# A minibinder on the loops of sorbose reductase SOU1

The binder covers a stretch of surface loops, flanked by helices, on sorbose reductase SOU1 from Saccharomycetales. Hydrophobic and aromatic side chains share this surface with arginines and acidic residues. All the structures and binding effects described here come from computation rather than experiment.

Target sequence: METPSSASMTIPSNQEPFQNPPGPALPARAPDLFSLAGKVCVITGAARGIGLAVAEAYAQSGAQVALWDLDPPVKAAANIADENGVKSKAYGGDVTDPDTVDRIVDEIVADFGTIDVFVANAGVNIPSGNILSELNRDGKRWNRIVDINLNGVFYCSRAVGRVFEKAGKGSLIFTGSMSGHIVNTPIEHSAYNTTKAAVIHLAKSLAVEFRGFARVNSVSPGYIDTGINGYVDPDIRRKWQDEIPLKREGQIKEIVGAYVFFASDASTYATGSDLVVDGGYTIR

Starting binder, 68 residues: MLKLNKEALKAFDPESQEYFIELAELIRTTGDPELRKRYLKEMRQMVSFVIMHQQPKNPPNHKDVYTV

Predicted complex (target, then binder):
């Protein structure tokens, strides 16, 4: 590389051709691309469901994990540490409080030394119903859902984005939903659907803003059978199954791989992407 | 006449319990039969939605949350 002198700036007559900037160094063997060994991974909404399953899969992949929920999932974190021989710690705090979010992110960095991966998965599934319902007159349920599912993601993104920028590396992953892509009838839940579309698009915006130091992606699950779907109305359940090209709900294990992919070196060229894992529901 | 099963509702978070209590009151008190029909459809759908999304540890069967 040639630098101009302080006396004059000249362009060398034998300037080299433009070359592709180098990418990250990667493991030689394909399975090693998916290892999370040496990574510190934070998951919000980690006390149960997808968040817990992601934390388990990350630990099984060699990661140290910080499990974050409103009430700290201490037992789940201890079980993960015991079962996988990795550092695993529970944190408790409300993602809708930006001061709490900043404090918990600082605590995790103090406890683990860094954060390499952050999964913003916390969300609320309170019903809001039809927008013309009298229950929605004052906007209280709308505001609550927006605050948790969208503002909470924003606060976490800001807090961990500062960590990633300082470290010069990171992966930020949002839980979207098929409902961020398509309106799943017959359920009327526009607040939830709007927040999921918003976080999918926020990932694209932040992929640009964090370029040079972090990647930002989303995973959009479809209908997932968590072992309790047998308790829902069978006519409603049959209707959504009929609308899925694969004609079944997904297993939780069929979802976690998307989160492992975005956490790992297998996805170092992926940013601003949304991986829809819905059995084809959204393409119909 | 719609009746909520208070024991079944305890499986859901407090905000969802409040929603179902308020929706049941709207069903009970509305004089408009078409609006009542829409609220009953909403009750049925949202019970299944909450069971699926909140994943309660001891989930009620959808049919046990309320009776008409």
């Amino acid at each position: 590389m040639e630098t101009p002198s302080s006396a004059s700036m000249t362009i060398p007559s034998n300037q080299e051709p433009f070359q592709n900037p180098p990418g990250p160094a990667l493991p030689a063997r394909a399975p090693d691309l998916f290892s999370l060994a040496g990574k510190v991974c934070v998951i919000t909404g980690a006390a149960r469901g997808i968040g817990l399953a992601v934390a388990e899969a990350y630990a099984q992949s060699g990661a140290q994990v910080a499990l974050w929920d409103l009430d700290p999932p201490v037992k789940a974190a201890a079980n993960i540490a015991d079962e996988n021989g990795v550092k695993s710690k529970a944190y408790g705090g409300d993602v809708t409080d930006p001061d709490t979010v900043d404090r918990i992110v600082d605590e995790i960095v103090a406890d683990f030394g860094t954060i390499d991966v952050f999964v913003a998965n916390a969300g609320v599934n309170i019903p809001s119903g039809n927008i013309l319902s009298e229950l929605n007159r004052d906007g209280k349920r709308w505001n609550r859902i927006v605050d948790i599912n969208l503002n909470g993601v924003f606060y976490c993104s800001r807090a961990v984005g500062r960590v990633f920028e300082k470290a010069g590396k990171g992966s930020l992953i949002f839980t979207g939903s098929m409902s961020g892509h398509i309106v799943n009838t017959p359920i009327e839940h526009s607040a939830y659907n709007t927040t999921k579309a918003a976080v999918i698009h926020l990932a694209k915006s932040l992929a640009v803003e964090f370029r040079g130091f972090a990647r930002v992606n989303s995973v959009s699950p479809g209908y997932i059978d968590t072992g309790i779907n047998g308790y829902v109305d069978p006519d409603i359940r049959r209707k959504w199954q009929d609308e899925i090209p694969l004609k079944r709900e997904g297993q939780i294990k069929e979802i976690v791989g998307a989160y492992v992919f975005f956490a790992s070196d297998a996805s170092t060229y992926a940013t601003g992407s949304d991986l829809v894992v819905d059995g084809g529901y959204t393409i119909r | 006449m719609l009746k909520l099963n208070k024991e079944a509702l305890k499986a859901f978070d407090p905000e969802s319990q409040e929603y179902f209590i308020e929706l049941a009151e709207l069903i009970r008190t509305t004089g408009d039969p078409e609006l009542r029909k829409r609220y009953l459809k909403e009750m049925r759908q949202m019970v299944s939605f909450v069971i699926m999304h909140q994943q309660p540890k001891n989930p009620p069967n959808h049919k046990d949350v309320y009776t008409v």

The binder's second helix lies against target P127, L135, R141 and R144. Its third runs past target I187 and H189 toward V232 and D233, and the following loop drapes over I228 and Y231. Residues numbered above 100 are the target's, and lower numbers are the binder's unless marked otherwise. Each round modifies the template, the best design so far.

## The rim and the end of helix 3

The first round is D13N/Y39F. D13, in a loop, only grazes target I126, and Y39, in helix 3, grazes S133 and E134. Predicted binding is essentially unchanged, and the template stays. N13 remains marginal and F39 has no stable contact, so neither the charge nor the hydroxyl seems important here.

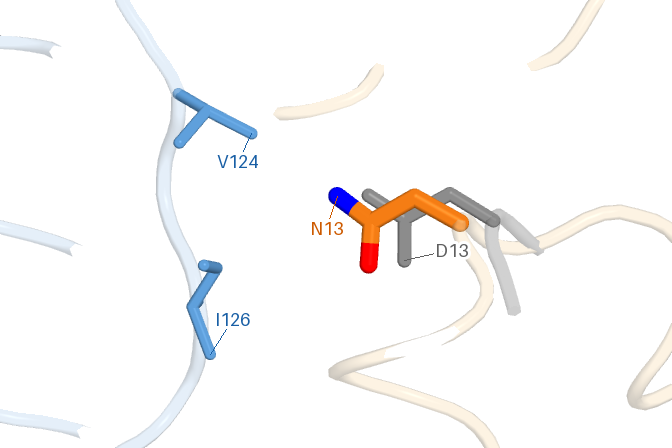
D13N near target V124 and I126, with the old side chain gray, the new one orange and target residues blue. In every panel, a dashed line is a polar contact in that particular model; only those that persist from model to model count as bonds in the text.

In S16A/M52I/Q55E, the original serine rests on target P127, the methionine on Y223 and W240, and the glutamine on T226 and I228. The combination is predicted to boost binding and becomes the template. A16 keeps P127, while I52 packs against N229, V232 and W240. E55 retains I228, reaches target R48 and hydrogen-bonds to the backbone of target G49. An acid near an arginine and a branched hydrophobe beside a tryptophan are both plausible gains, but their effects cannot be separated.

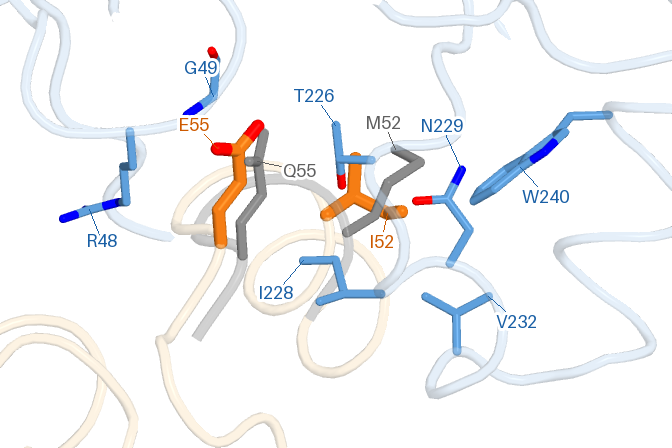
M52I and Q55E with target R48, G49, T226, I228, N229, V232 and W240.

## The helix 2 edge and the middle of helix 3

E15D/P56V shortens a glutamate that packs on target I126 and R144, forming a salt bridge with the latter, and replaces a proline that skims I228. Predicted binding is weaker, so both are dropped. D15 keeps the bridge but loses the packing on R144, and V56 still only skims I228. Farther off, the K41–E188 salt bridge and E42–S133 hydrogen bond disappear. Shorter reach or a looser loop could be responsible.

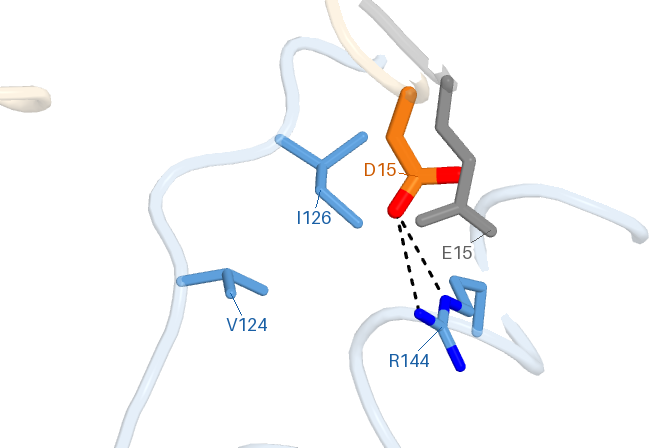
E15D with target V124, I126 and R144.

Next comes F49K/P60F. F49 sits among target N125, P127, I187, H189 and Y192, whereas P60 hardly meets Y231. The pair is expected to hurt binding badly and is discarded. No reliable pose emerges, but putting a charge into the ring's largely nonpolar surroundings is the likelier cause.

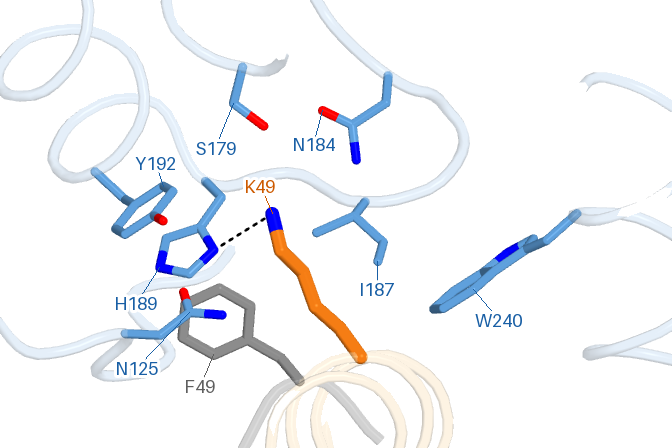
F49K with target N125, S179, N184, I187, H189, Y192 and W240.

D13N/E15I/Q45L/F49L revisits the peripheral D13, the E15 salt bridge and the F49 site. It also replaces Q45, which packs on target I187 and hydrogen-bonds to the backbone of P186 and E188. This set is predicted to diminish binding, and the template stands. N13 has no lasting contact, I15 packs without a bridge, L45 trades hydrogen bonds for packing on P186 and I236, and L49 reaches only I187 and H189. Lost polar bonds and a less filled site may both contribute.

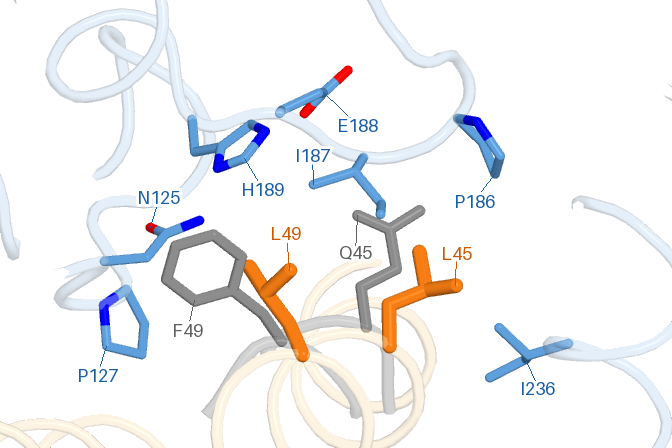
F49L and Q45L with target N125, P127, P186, I187, E188, H189 and I236.

## The loop over Y231

N61W/H62A changes an asparagine that brushes target G230 and Y231, and a histidine that packs along Y231 through P234 and forms a backbone-to-backbone hydrogen bond with Y231. Predicted binding is stronger, and both substitutions enter the template. W61 now packs on Y231, while A62 keeps the backbone bond and the contacts with V232 and D233. The broad indole probably helps by covering the tyrosine, and the backbone bond needs no histidine side chain.

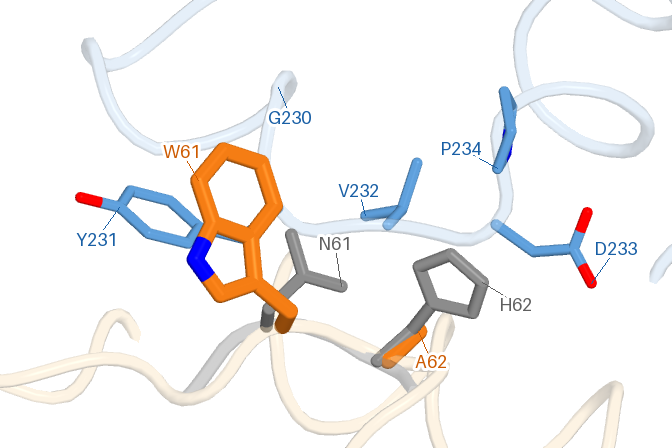
H62A and N61W with target G230, Y231, V232, D233 and P234.

## Around P127 and the charged flanks

Both residues replaced in M46Q/V50A lean on target P127, and M46 also touches G129 and H189. Predicted binding stays about level, so neither is adopted. Q46 packs on P127 and I187 and hydrogen-bonds to the E188 backbone, but A50 nearly loses P127 and the K41–E188 bridge goes. Gains and losses may cancel.

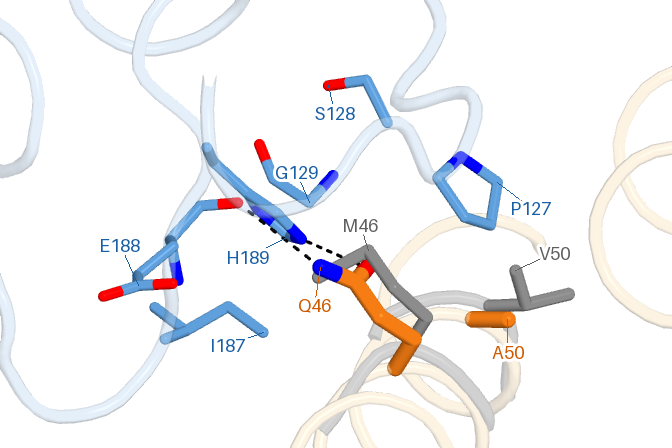
M46Q and V50A with target P127, S128, G129, I187, E188 and H189.

Y19W/E22K/R44Y/P59A spans the interface. Y19 packs on target P127, S128, L135 and R141, and P59 on I228 and Y231. E22 forms a salt bridge with R141, and R44 with D233 and D235. Predicted binding is much weaker, and the variant is set aside. It has no dependable pose to inspect, though removing salt bridges on both flanks and placing lysine near R141 could well be costly.

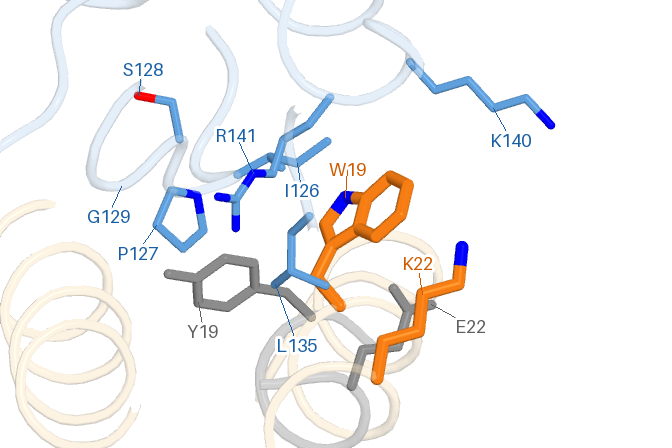
Y19W and E22K with target I126, P127, S128, G129, L135, K140 and R141.

D13S/T29N/L35K alters three residues with no persistent target contact. It makes no appreciable difference to predicted binding and is not kept. The replacements also stay clear of the target, which probably explains the tolerance.

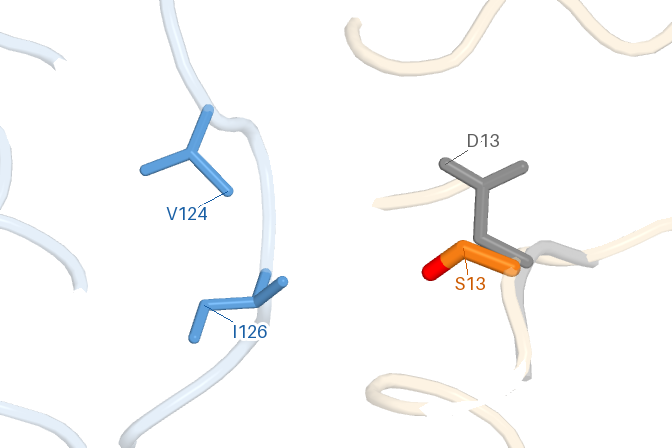
D13S with target V124 and I126.

E22W/R44H/F49L again takes out the glutamate paired with target R141, the arginine paired with D233 and D235, and the ring beside I187 and H189. These substitutions are expected to hurt binding and are rejected. W22 packs on S133 and L135 and H44 on D233 and I236, neither with a salt bridge, while L49 holds only I187. E18 picks up a bridge to R141, apparently too little to compensate, especially as L23 and L26 lose L135.

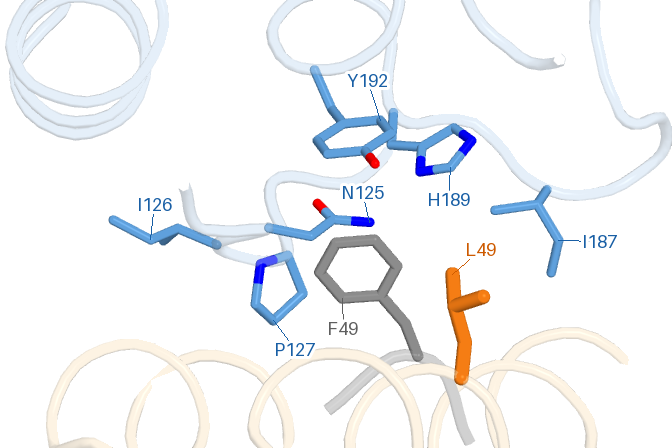
F49L with target N125, I126, P127, I187, H189 and Y192.

## The P186–H189 segment and the outer contacts

In the template, E42 packs on target G129 and hydrogen-bonds to S133, Q45 bonds to the P186 and E188 backbone, F49 occupies its usual site and P60 grazes Y231. E42F/Q45F/F49L/P60A is predicted to diminish binding sharply and goes no further. With no trustworthy pose, I can only suggest that two new rings crowd a polar region while leucine underfills the F49 site.

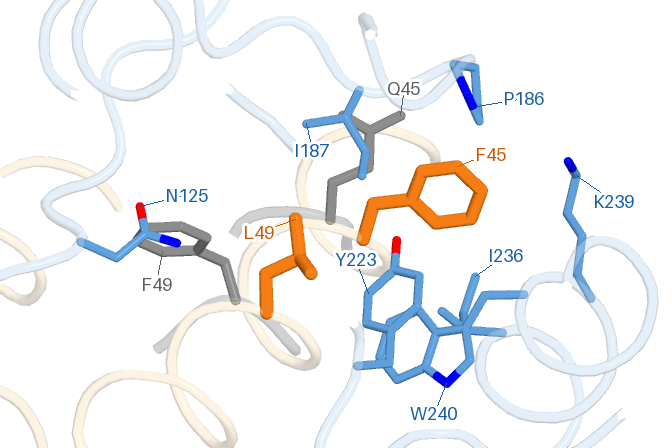
F49L and Q45F with target N125, P186, I187, Y223, I236, K239 and W240.

L26R/P59A/W61Y changes the leucine on target E134 and L135, the proline on I228 and Y231, and the tryptophan on Y231. Predicted binding is weaker, leaving the template as it is. All three replacements keep the same partners, and Y39 loses its contacts with S133 and E134. The contacts offer no clear explanation, though alanine and tyrosine may cover Y231 less fully.

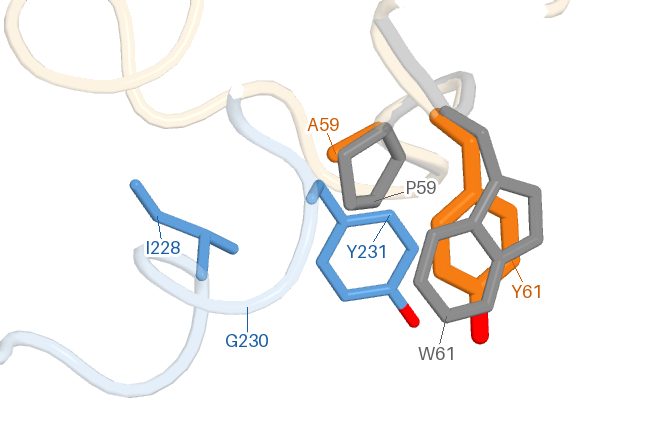
P59A and W61Y with target I228, G230 and Y231.

K41E/E42N/M46Q/Q54E involves four residues of helix 3. K41 forms a salt bridge with target E188, E42 bonds to S133, M46 packs on P127, G129 and H189, and Q54 hydrogen-bonds to target R48 and N125. The set is expected to help binding and is carried forward. E41, N42 and E54 make only glancing contacts. Q46 again bonds to the E188 backbone, R44 and Q45 gain packing on I236, and R44 loses its D235 bridge. The helix may seat better, but with so many polar bonds lost, the contacts do not readily explain the gain. Nor can Q46 take the credit, having been neutral alongside V50A.

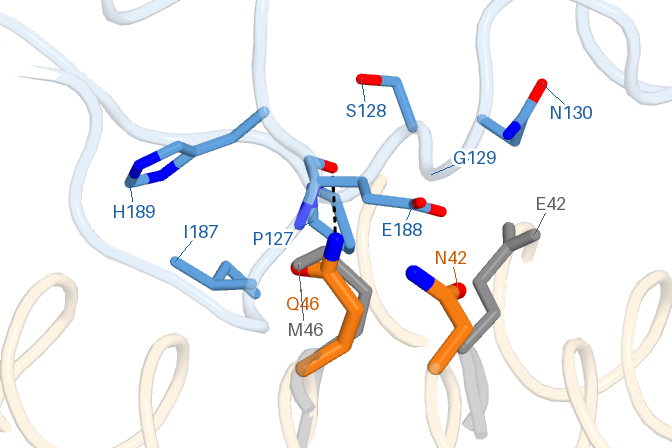
M46Q and E42N with target P127, S128, G129, N130, I187, E188 and H189.

## Across helices 2 and 3

E22R/Y39F/R44E reverses the charges that pair with target R141 and D233, and alters a tyrosine that just brushes S133. Predicted binding is far weaker, and nothing is retained. No credible pose results. Since Y39F was tolerated earlier, repulsion between like charges at one or both former bridges is the likely cause.

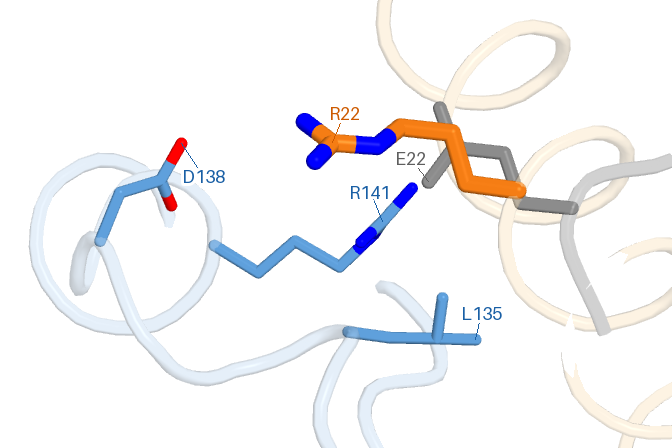
E22R, laid onto the earlier design's pose, with target L135, D138 and R141.

In Y19F/Q45E/A62F, the tyrosine starts on target P127, S128, L135 and R141, the glutamine on P186, I187 and I236, and the alanine on V232 and D233. The trio is predicted to diminish binding greatly and is not adopted. F19 keeps its partners and F62 adds P234, but E45 retains only P186, and H53 loses its hydrogen bond to N125. An acid near target E188 may be unwelcome, although these modest changes hardly account for so large a drop.

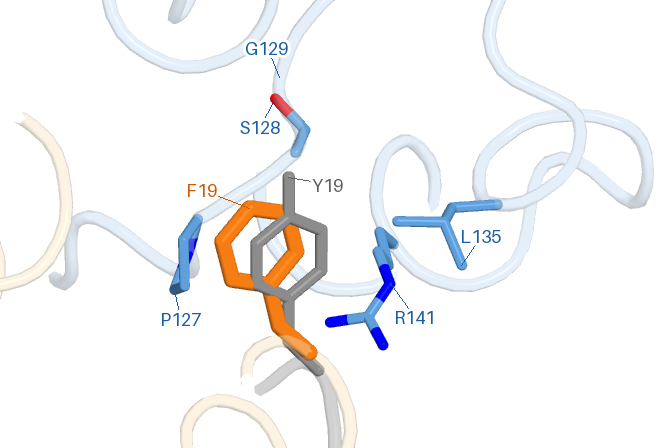
Y19F with target P127, S128, G129, L135 and R141.

E18K/E41M/I51R/W61L replaces two glutamates that graze target R141 and P186, respectively, along with I51, packed on I228, Y231 and V232, and W61, packed on Y231. It is expected to hurt binding severely, and the template holds. K18 stays marginal, M41 loses touch, and R51 and L61 merely skim the target. S48 also loses V232. Uncovering this hydrophobic patch probably explains much of the loss.

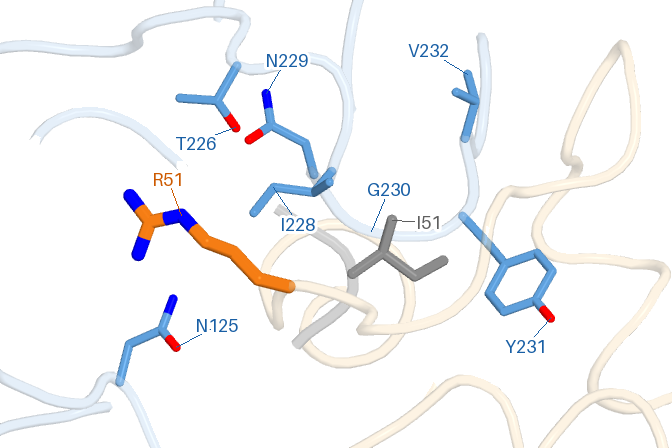
I51R with target N125, T226, I228, N229, G230, Y231 and V232.

## What the SOU1 surface favors

The best design is the template from round 13, carrying S16A/K41E/E42N/M46Q/M52I/Q54E/Q55E/N61W/H62A. Its predicted binding is much stronger than the starting binder's, and its interface is modelled with confidence.

Final sequence: MLKLNKEALKAFDPEAQEYFIELAELIRTTGDPELRKRYLENMRQQVSFVIIHEEPKNPPWAKDVYTV

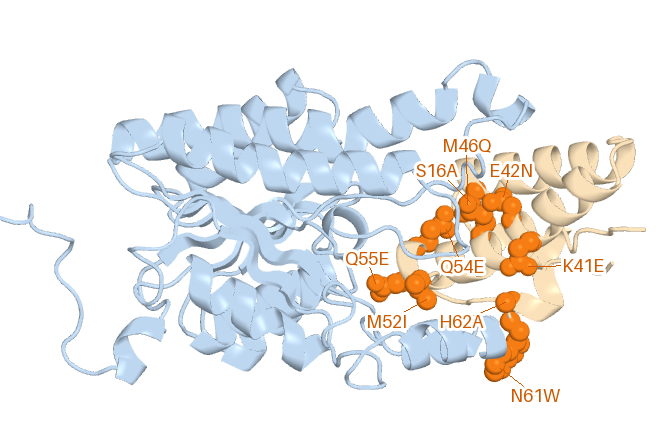
The final complex, with the target pale blue, the binder pale orange and side chains that differ from the start as orange spheres.

Because substitutions always came in groups, each positional preference is an inference. The predictions favor a hydrophobic center, with F49 against target I187, H189, Y223 and W240, and I52 beside W240. They also favor I51, P59 and a large aromatic at 61 covering the patch around target Y231. Alanine suffices at 62, where the backbone supplies the hydrogen bond. On helix 2, Y19 and the leucines at 23 and 26 cover target L135.

Around these contacts, the predictions favor complementary charge: E15 and E22 facing target R144 and R141, R44 facing D233, and E55 near target R48. Neutral glutamines at 45 and 46 suit the target's P186–E188 segment, while positions 13, 29 and 35 appear tolerant. The changes to avoid are reversing the charges at 22 and 44, shrinking F49 or W61, putting a charge at 49 or 51, and replacing Q45 with a hydrophobe or an acid.